The target is a sugar phosphate isomerase/epimerase from Corynebacterium.

Target sequence: MNIILSGTFTTRQDFFTLLGRAVWGVERSAPTNLDGMVDLIRESGLSSITVTGSWQVDTLDSERIEEVCDDLDVALKLNF

Starting nanobody, numbered sequentially along the chain: QVQLQESGGGLVQTGGSLRLSCKASGRTSDIQSMAWSRQAPGKQREFVASILIETGSTYYSGSVKGRFTVSRDNAKETVYLQMNDLKPEDSAVYYCAAWEAAIITDNPDTADYWGRGTQVTVSS

Co-folded model of the target and the binder:
Amino acid sequence: MNIILSGTFTTRQDFFTLLGRAVWGVERSAPTNLDGMVDLIRESGLSSITVTGSWQVDTLDSERIEEVCDDLDVALKLNF
Amino acid sequence: QVQLQESGGGLVQTGGSLRLSCKASGRTSDIQSMAWSRQAPGKQREFVASILIETGSTYYSGSVKGRFTVSRDNAKETVYLQMNDLKPEDSAVYYCAAWEAAIITDNPDTADYWGRGTQVTVSS
């Protein structure tokens, strides 16, 4: 499963919300933390995430998101 | 509150062309992404092509890249799929889908709205 998320991301929740919409749709609440992101990836068989637009998520949260993707073998591209 | 209507399907010979249209009606200002998917008998629905409405950015499955082109009209209410060099394996019901978020996914099941589909049949 490969997805592209486009938008302005100022917090990690902006990323989690759009990620949930892409993988779980509108019927299931998006992740609210990194553990929820891990669950989403494990359930979906997600292979890659590309982010386009503006990535303004703080450095610590960005590093944590990158670590989760790396640990779970998800290709993450932050195009900023 | 959004309805999608596909048109332009039909019967065509191998190597031929068709142009599909998908018209969105209702509260179309909330639509940020639209896509085409297809389903052949006995197969799972698969992603074909998509477009981000505001930027015009397009994305294609590997099986159609170079042969199919997705585009939109200036009013952002209609999305087209130009299908060239058609092959028997392109035969399917083609569905239009839309998201109220700027998302491209090869899993079309997460769309907010779906059309009824239009049949494309490519004869040998």
């Amino acid at each position: 499963m490969n997805i592209i998320l486009s938008g302005t991301f100022t917090t990690r929740q902006d990323f989690f919300t759009l990620l949930g919409r892409a993988v779980w749709g509108v019927e299931r609440s998006a992740p609210t933390n990194l553990d929820g992101m891990v669950d989403l990836i494990r359930e979906s068989g997600l292979s890659s995430i590309t982010v386009t637009g503006s990535w303004q998520v703080d450095t610590l949260d960005s590093e944590r998101i990158e670590e989760v993707c790396d640990d779970l073998d998800v290709a993450l591209k932050l195009n900023f | 509150q959004v309805q999608l209507q596909e048109s332009g399907g039909g019967l065509v010979q191998t190597g031929g062309s068709l142009r599909l249209s998908c018209k969105a009606s209702g509260r179309t200002s909330d639509i940020q992404s639209m896509a085409w998917s297809r389903q052949a008998p006995g197969k799972q629905r698969e992603f074909v092509a998509s477009i981000l409405i505001e930027t015009g950015s397009t994305y294609y499955s590997g099986s159609v890249k170079g042969r199919f082109t997705v585009s939109r009209d200036n009013a952002k209410e209609t999305v087209y799929l130009q299908m060239n060099d058609l092959k028997p394996e392109d035969s399917a019901v083609y569905y239009c889908a839309a998201w109220e978020a700027a998302i491209i996914t090869d899993n079309p099941d997460t769309a907010d709205y779906w059309g009824r589909g239009t049949q494309v049949t490519v004869s040998s």

Every structure and binding effect described here is predicted by computation rather than measured.

What does A102N/D106V do to the starting nanobody, our first baseline? It is predicted to weaken binding greatly. In the baseline, Ala102 and Asp106 of the binder's CDR3 loop form backbone hydrogen bonds with target strand residues Ser6 and Asn2, respectively. The mutant cannot be placed reliably on the target, so neither edit can be singled out.

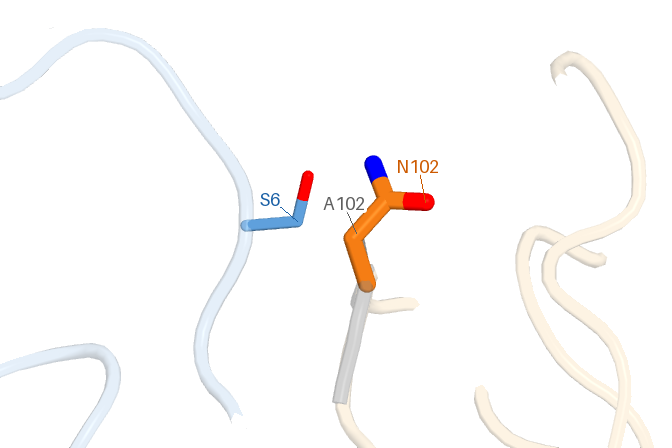
A102N beside target Ser6, with the old side chain in gray, the new one in orange and the target in blue. Throughout, dashed lines are the polar contacts of just the one model drawn; only those that persist from model to model count as bonds in the text.

How does I103V/I104G fare? It is computed to be unfavorable. Binder Val103 still reaches target Leu5, Leu18 and Ala22, and Gly104 keeps the backbone hydrogen bond to target Ile4, but the packing against Ile4 disappears. That loss and glycine's flexibility may outweigh a new contact between binder Ala101 and target Arg21.

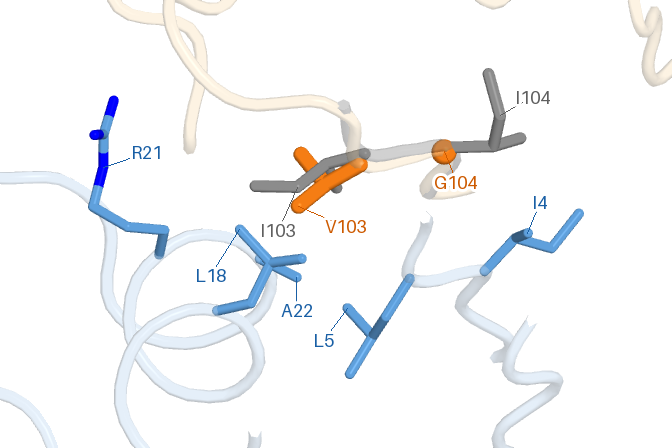
I103V/I104G with target Ile4, Leu5, Leu18, Arg21 and Ala22.

What about A102P/D106E? This mutant is predicted to strengthen binding and becomes the baseline. Binder Pro102 keeps the bond to target Ser6 and adds contact with Leu18, while Glu106 stays bonded to target Asn2 but leaves Met1. Binder Tyr59 gains a hydrogen bond to that same Asn2, and Thr105 replaces Thr110 in bonding to the backbone of target Ala22. Proline may stiffen the loop in a useful shape, though either edit could be responsible.

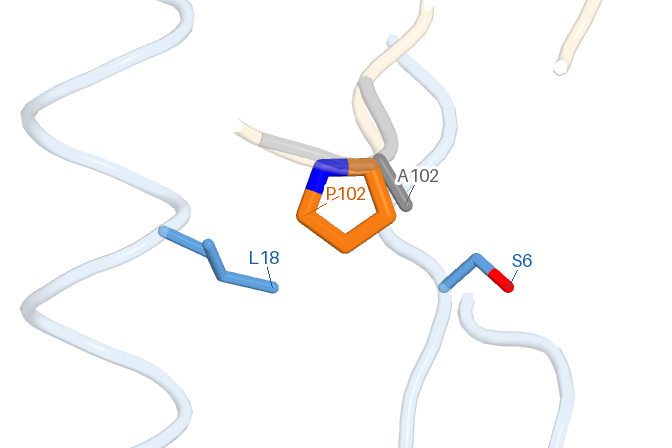
A102P with target Ser6 and Leu18.

Does Q32K/A101V help or hurt? It is computed to be favorable, and both edits carry forward. Binder Ala101 only grazes Leu18 and Arg21 on the target helix, whereas the larger valine rests against both. Position 32, in CDR1, has no lasting target contact either way, making the valine the likelier, though unproven, cause.

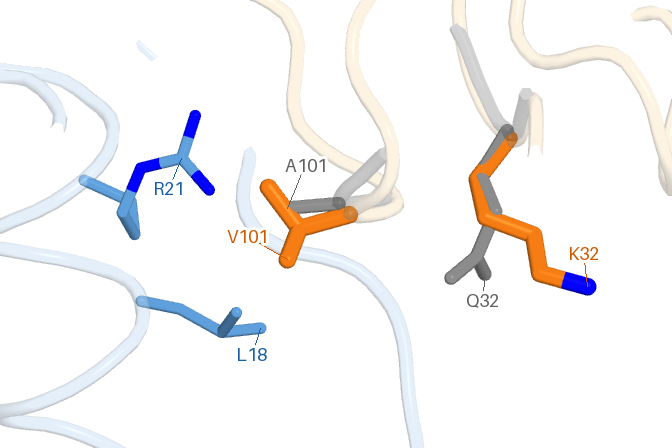
Q32K/A101V with target Leu18 and Arg21.

What follows from P102S/T110A? Binding is predicted to weaken. Binder Ser102 retains the backbone bond to target Ser6 but misses Leu18. Where binder Thr110 lies against target Ala22, Val23 and Gly25, alanine makes only faint contacts. Thinner packing at either site could explain the result.

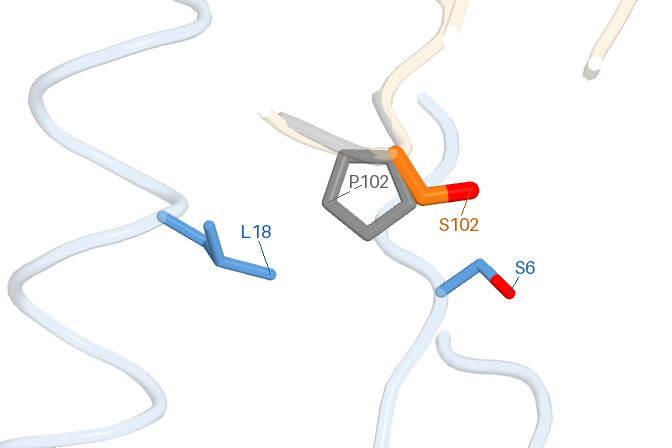
P102S with target Ser6 and Leu18.

How does V101I/I103F compare with the baseline? It is computed to be strongly unfavorable, and no dependable bound structure emerges. Binder Val101 and Ile103 already share target Leu18 and Arg21, with Ile103 also meeting Leu5 and Ala22. Enlarging both may overfill the space between the target's strand and helix.

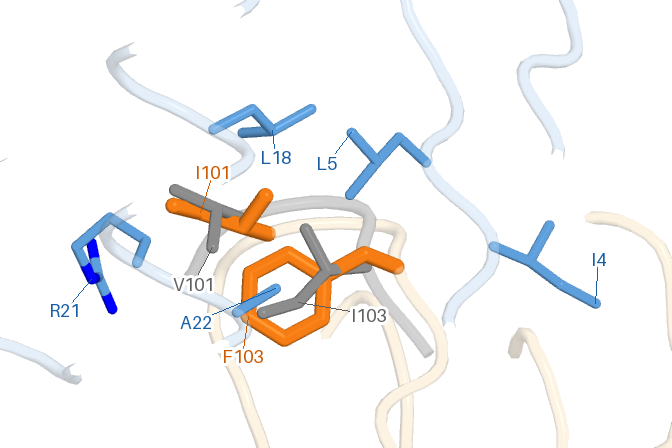
V101I/I103F with target Ile4, Leu5, Leu18, Arg21 and Ala22.

What does T110D do alone? It is predicted to weaken binding sharply. Binder Asp110 gains a backbone hydrogen bond to target Arg21 but gives up packing with Ala22 and Val23, and binder Glu106 loses a hydrogen bond to target Asn2. A carboxylate is costly to strip of water and probably suits this nonpolar helix end poorly.

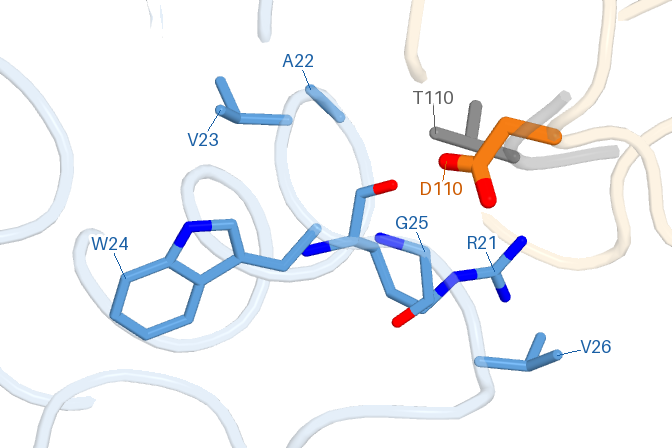
T110D with the target stretch from Arg21 to Val26.

And S57I, in CDR2? This edit is computed to be favorable and joins the baseline. Binder Ser57 has no steady partner, while isoleucine lightly touches target Thr52, and binder Glu106 now meets target Met1. The larger nonpolar side chain plausibly extends the edge of the interface.

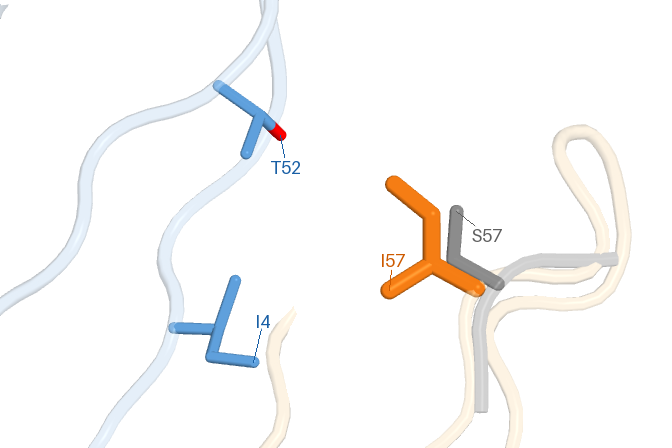
S57I with target Ile4 and Thr52.

What is the effect of W99Y/E100T/P102A? Predicted binding is about the same, so the baseline stands. Binder Tyr99 and Thr100 merely brush target Arg21, and binder Thr110 loses target Val23. Ala102 holds target Ser6 just as proline does, and in this baseline the proline no longer packs against target Leu18. Proline therefore seems dispensable in this combination.

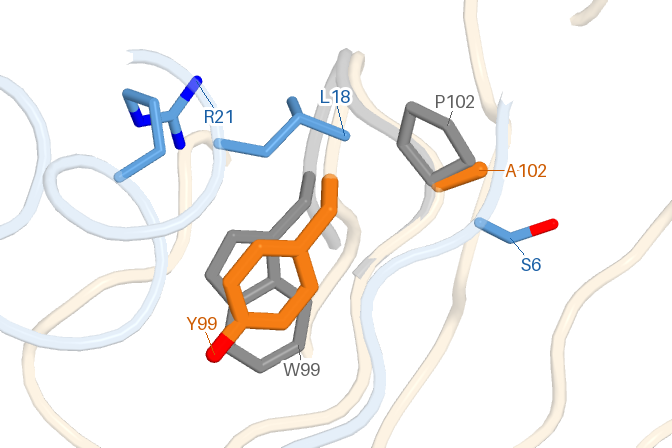
W99Y/P102A with target Ser6, Leu18 and Arg21.

How does T110V turn out? It is computed to be roughly neutral and is not kept. Binder Val110 trades target Ala22 and Val23 for Trp24 while staying against Gly25. Valine is uncharged and shaped like threonine, which may be why it is tolerated where aspartate is not.

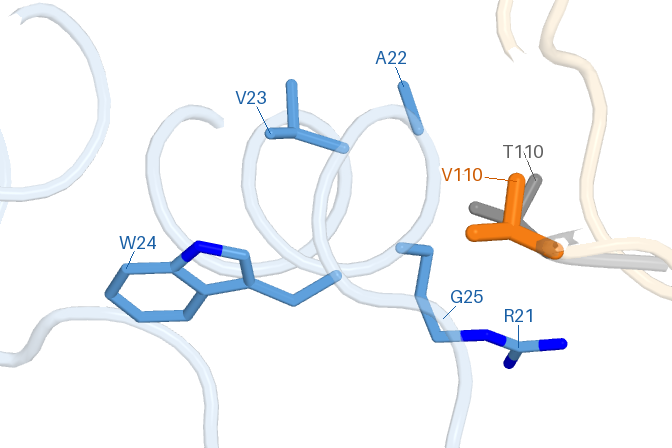
T110V with target Arg21 through Gly25.

What happens with S33A/W99H/T110V? The combination is predicted to strengthen binding and becomes the baseline. Binder position 33 has no stable target contact before or after, His99 drops tryptophan's slight touch on target Arg21, and Val110 rests only on target Gly25. These contacts do not explain the gain. Since T110V alone is neutral, at least one of the other edits appears to matter.

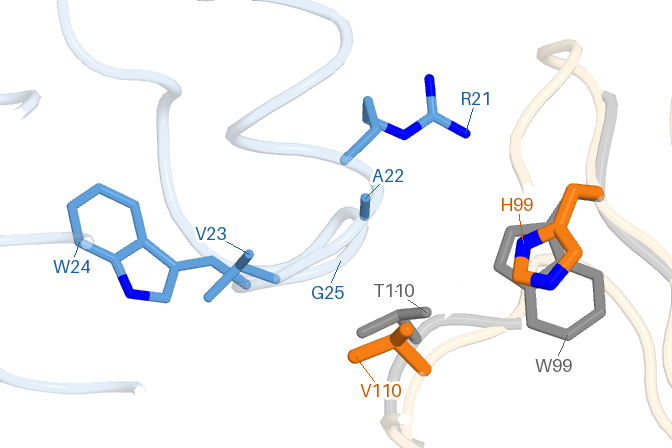
W99H/T110V with target Arg21 through Gly25.

Where does L52N/Y59T/I103L lead? It is computed to be highly unfavorable. Binder Thr59 lacks tyrosine's hydrogen bond to target Asn2 and scarcely reaches Ile4. Binder Leu103 keeps target Arg21 and Ala22 but loses Leu5 and Leu18, suggesting that branching matters as well as size. Position 52 skims target Ser6 either way, so the other two edits are the likelier causes.

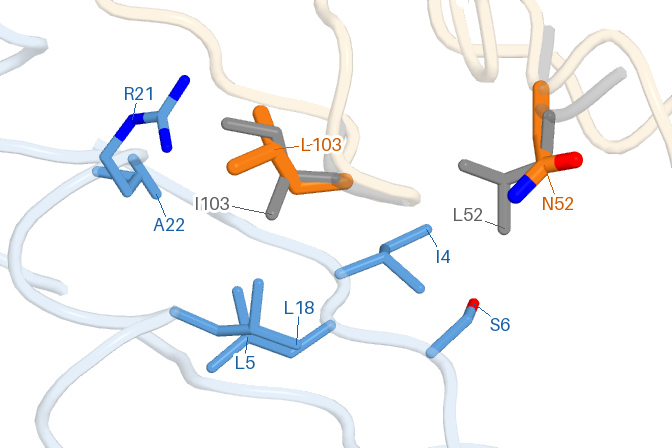
L52N/I103L with target Ile4, Leu5, Ser6, Leu18, Arg21 and Ala22.

What should we expect of L52I/E106Q/V110I? It is predicted to weaken binding. Binder Ile52 stays peripheral, and Gln106 preserves the bonds to target Asn2 but leaves Met1. Binder Ile110 adds target Val23 and Trp24, yet binder Asn107 loses its hydrogen bond to the Val23 backbone and Ile103 parts from target Arg21. Extra contact at one spot may come at the expense of the rest of the loop.

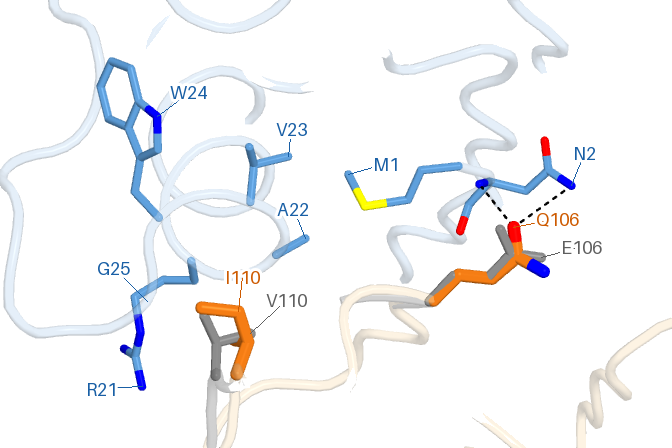
E106Q/V110I with target Met1, Asn2 and Arg21 through Gly25.

Does I104Y help or hurt? It is computed to be very unfavorable. Binder Tyr104 keeps the backbone bond to target Ile4 and spreads across Asn2, Ile3 and Ile4, but binder Tyr59 loses its hydrogen bond to Asn2. The new ring probably intrudes where Tyr59 approaches the strand.

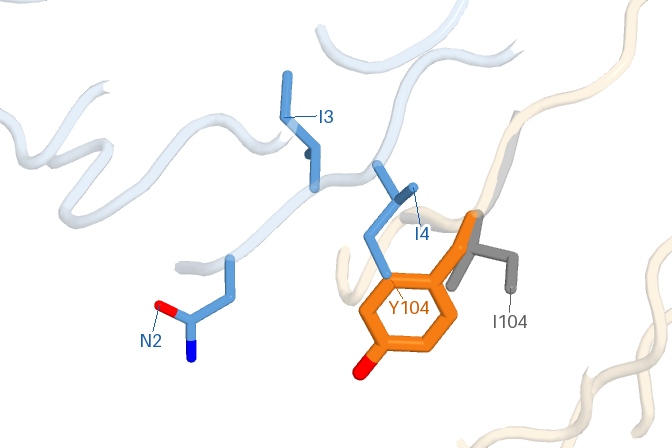
I104Y with target Asn2, Ile3 and Ile4.

What does T105V change? Binding is predicted to weaken greatly. Valine replaces the hydroxyl of binder Thr105 with a methyl group, and although it contacts target Ile3 and Ala22, the hydrogen bond to the Ala22 backbone vanishes. Binder Glu106 also loses target Met1 and its backbone pairing with Asn2, while Ile103 loses target Arg21. The hydroxyl seems to hold this whole stretch of loop in place.

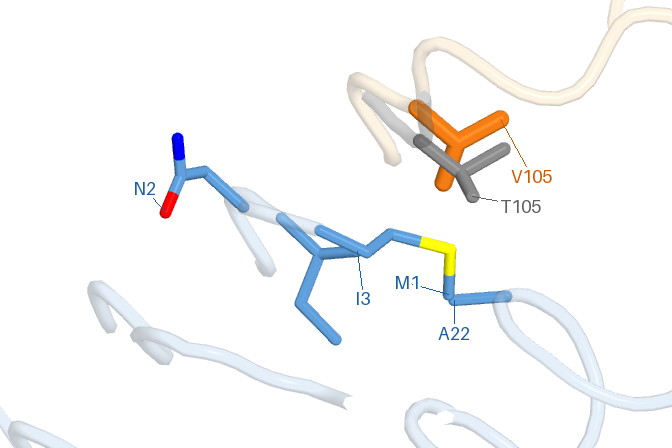
T105V with target Met1, Asn2, Ile3 and Ala22.

How does I103A/I104M fare? This mutant is computed to be unfavorable. Binder Met104 preserves both bonding and packing with target Ile4, but Ala103 reaches only target Leu18, giving up Leu5, Arg21 and Ala22. Binder Glu106 also slips off target Met1. An underfilled space at position 103 is the simplest reading.

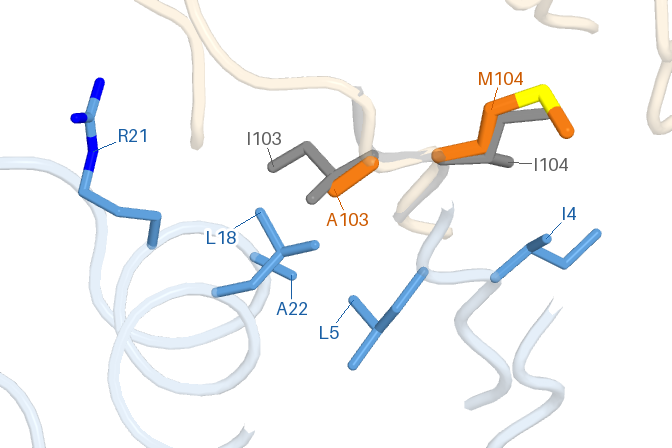
I103A/I104M with target Ile4, Leu5, Leu18, Arg21 and Ala22.

What about L52Y/P102I/T105N? It is predicted to weaken binding severely, leaving no trustworthy bound model to inspect. The edits add bulk at binder positions 52 and 102, both near target Ser6, and replace the threonine that bonds to target Ala22. Crowding or loss of that anchor could be responsible.

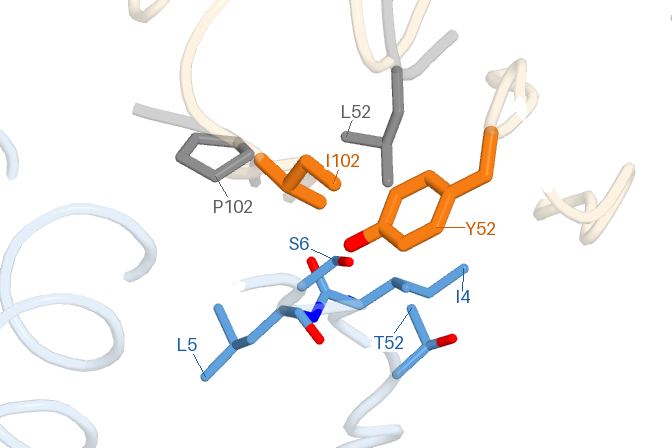
L52Y/P102I with target Ile4, Leu5, Ser6 and Thr52.

The best design overall carries Q32K/S33A/S57I/W99H/A101V/A102P/D106E/T110V. It is computed to be far more favorable than the start, and its interface is modelled with confidence.

Final sequence: QVQLQESGGGLVQTGGSLRLSCKASGRTSDIKAMAWSRQAPGKQREFVASILIETGITYYSGSVKGRFTVSRDNAKETVYLQMNDLKPEDSAVYYCAAHEVPIITENPDVADYWGRGTQVTVSS

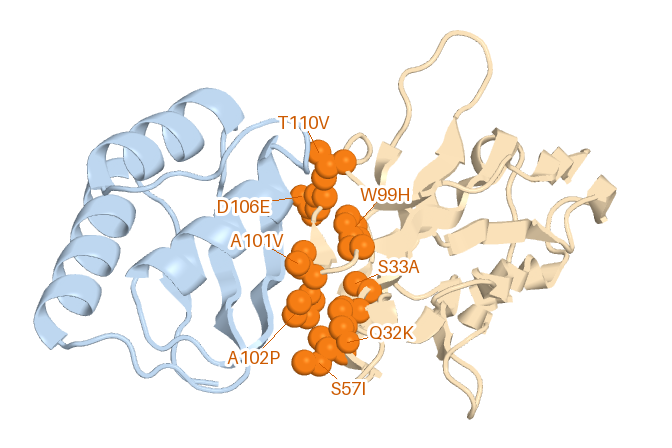
The whole final complex, with the target in pale blue, the binder in pale orange and side chains that differ from the start as orange spheres.

The predictions favor a binder whose CDR3 runs along the target's first strand, with the backbones of positions 102, 104 and 106 bonding to target Ser6, Ile4 and Asn2. A compact proline or alanine suits 102, isoleucine suits 104, and glutamate serves at 106. Facing the helix, they favor binder Val101 against target Leu18 and Arg21, Ile103 filling the gap between strand and helix, and the Thr105 hydroxyl bonding to the backbone of target Ala22.

Around this core, the favored design has Tyr59 reaching target Asn2 and Ile4, a nonpolar Ile57 beside target Thr52, and an uncharged residue of threonine or valine size at 110. It also has binder Asn107 bonded to the backbone of target Val23 and Asp112 in a salt bridge with target Arg21, though no mutant tests either position. The predictions argue most directly against tyrosine at 104, valine at 105 and aspartate at 110. From combined edits only, they also discourage reshaping Ile103, shortening Tyr59 and putting glycine at 104.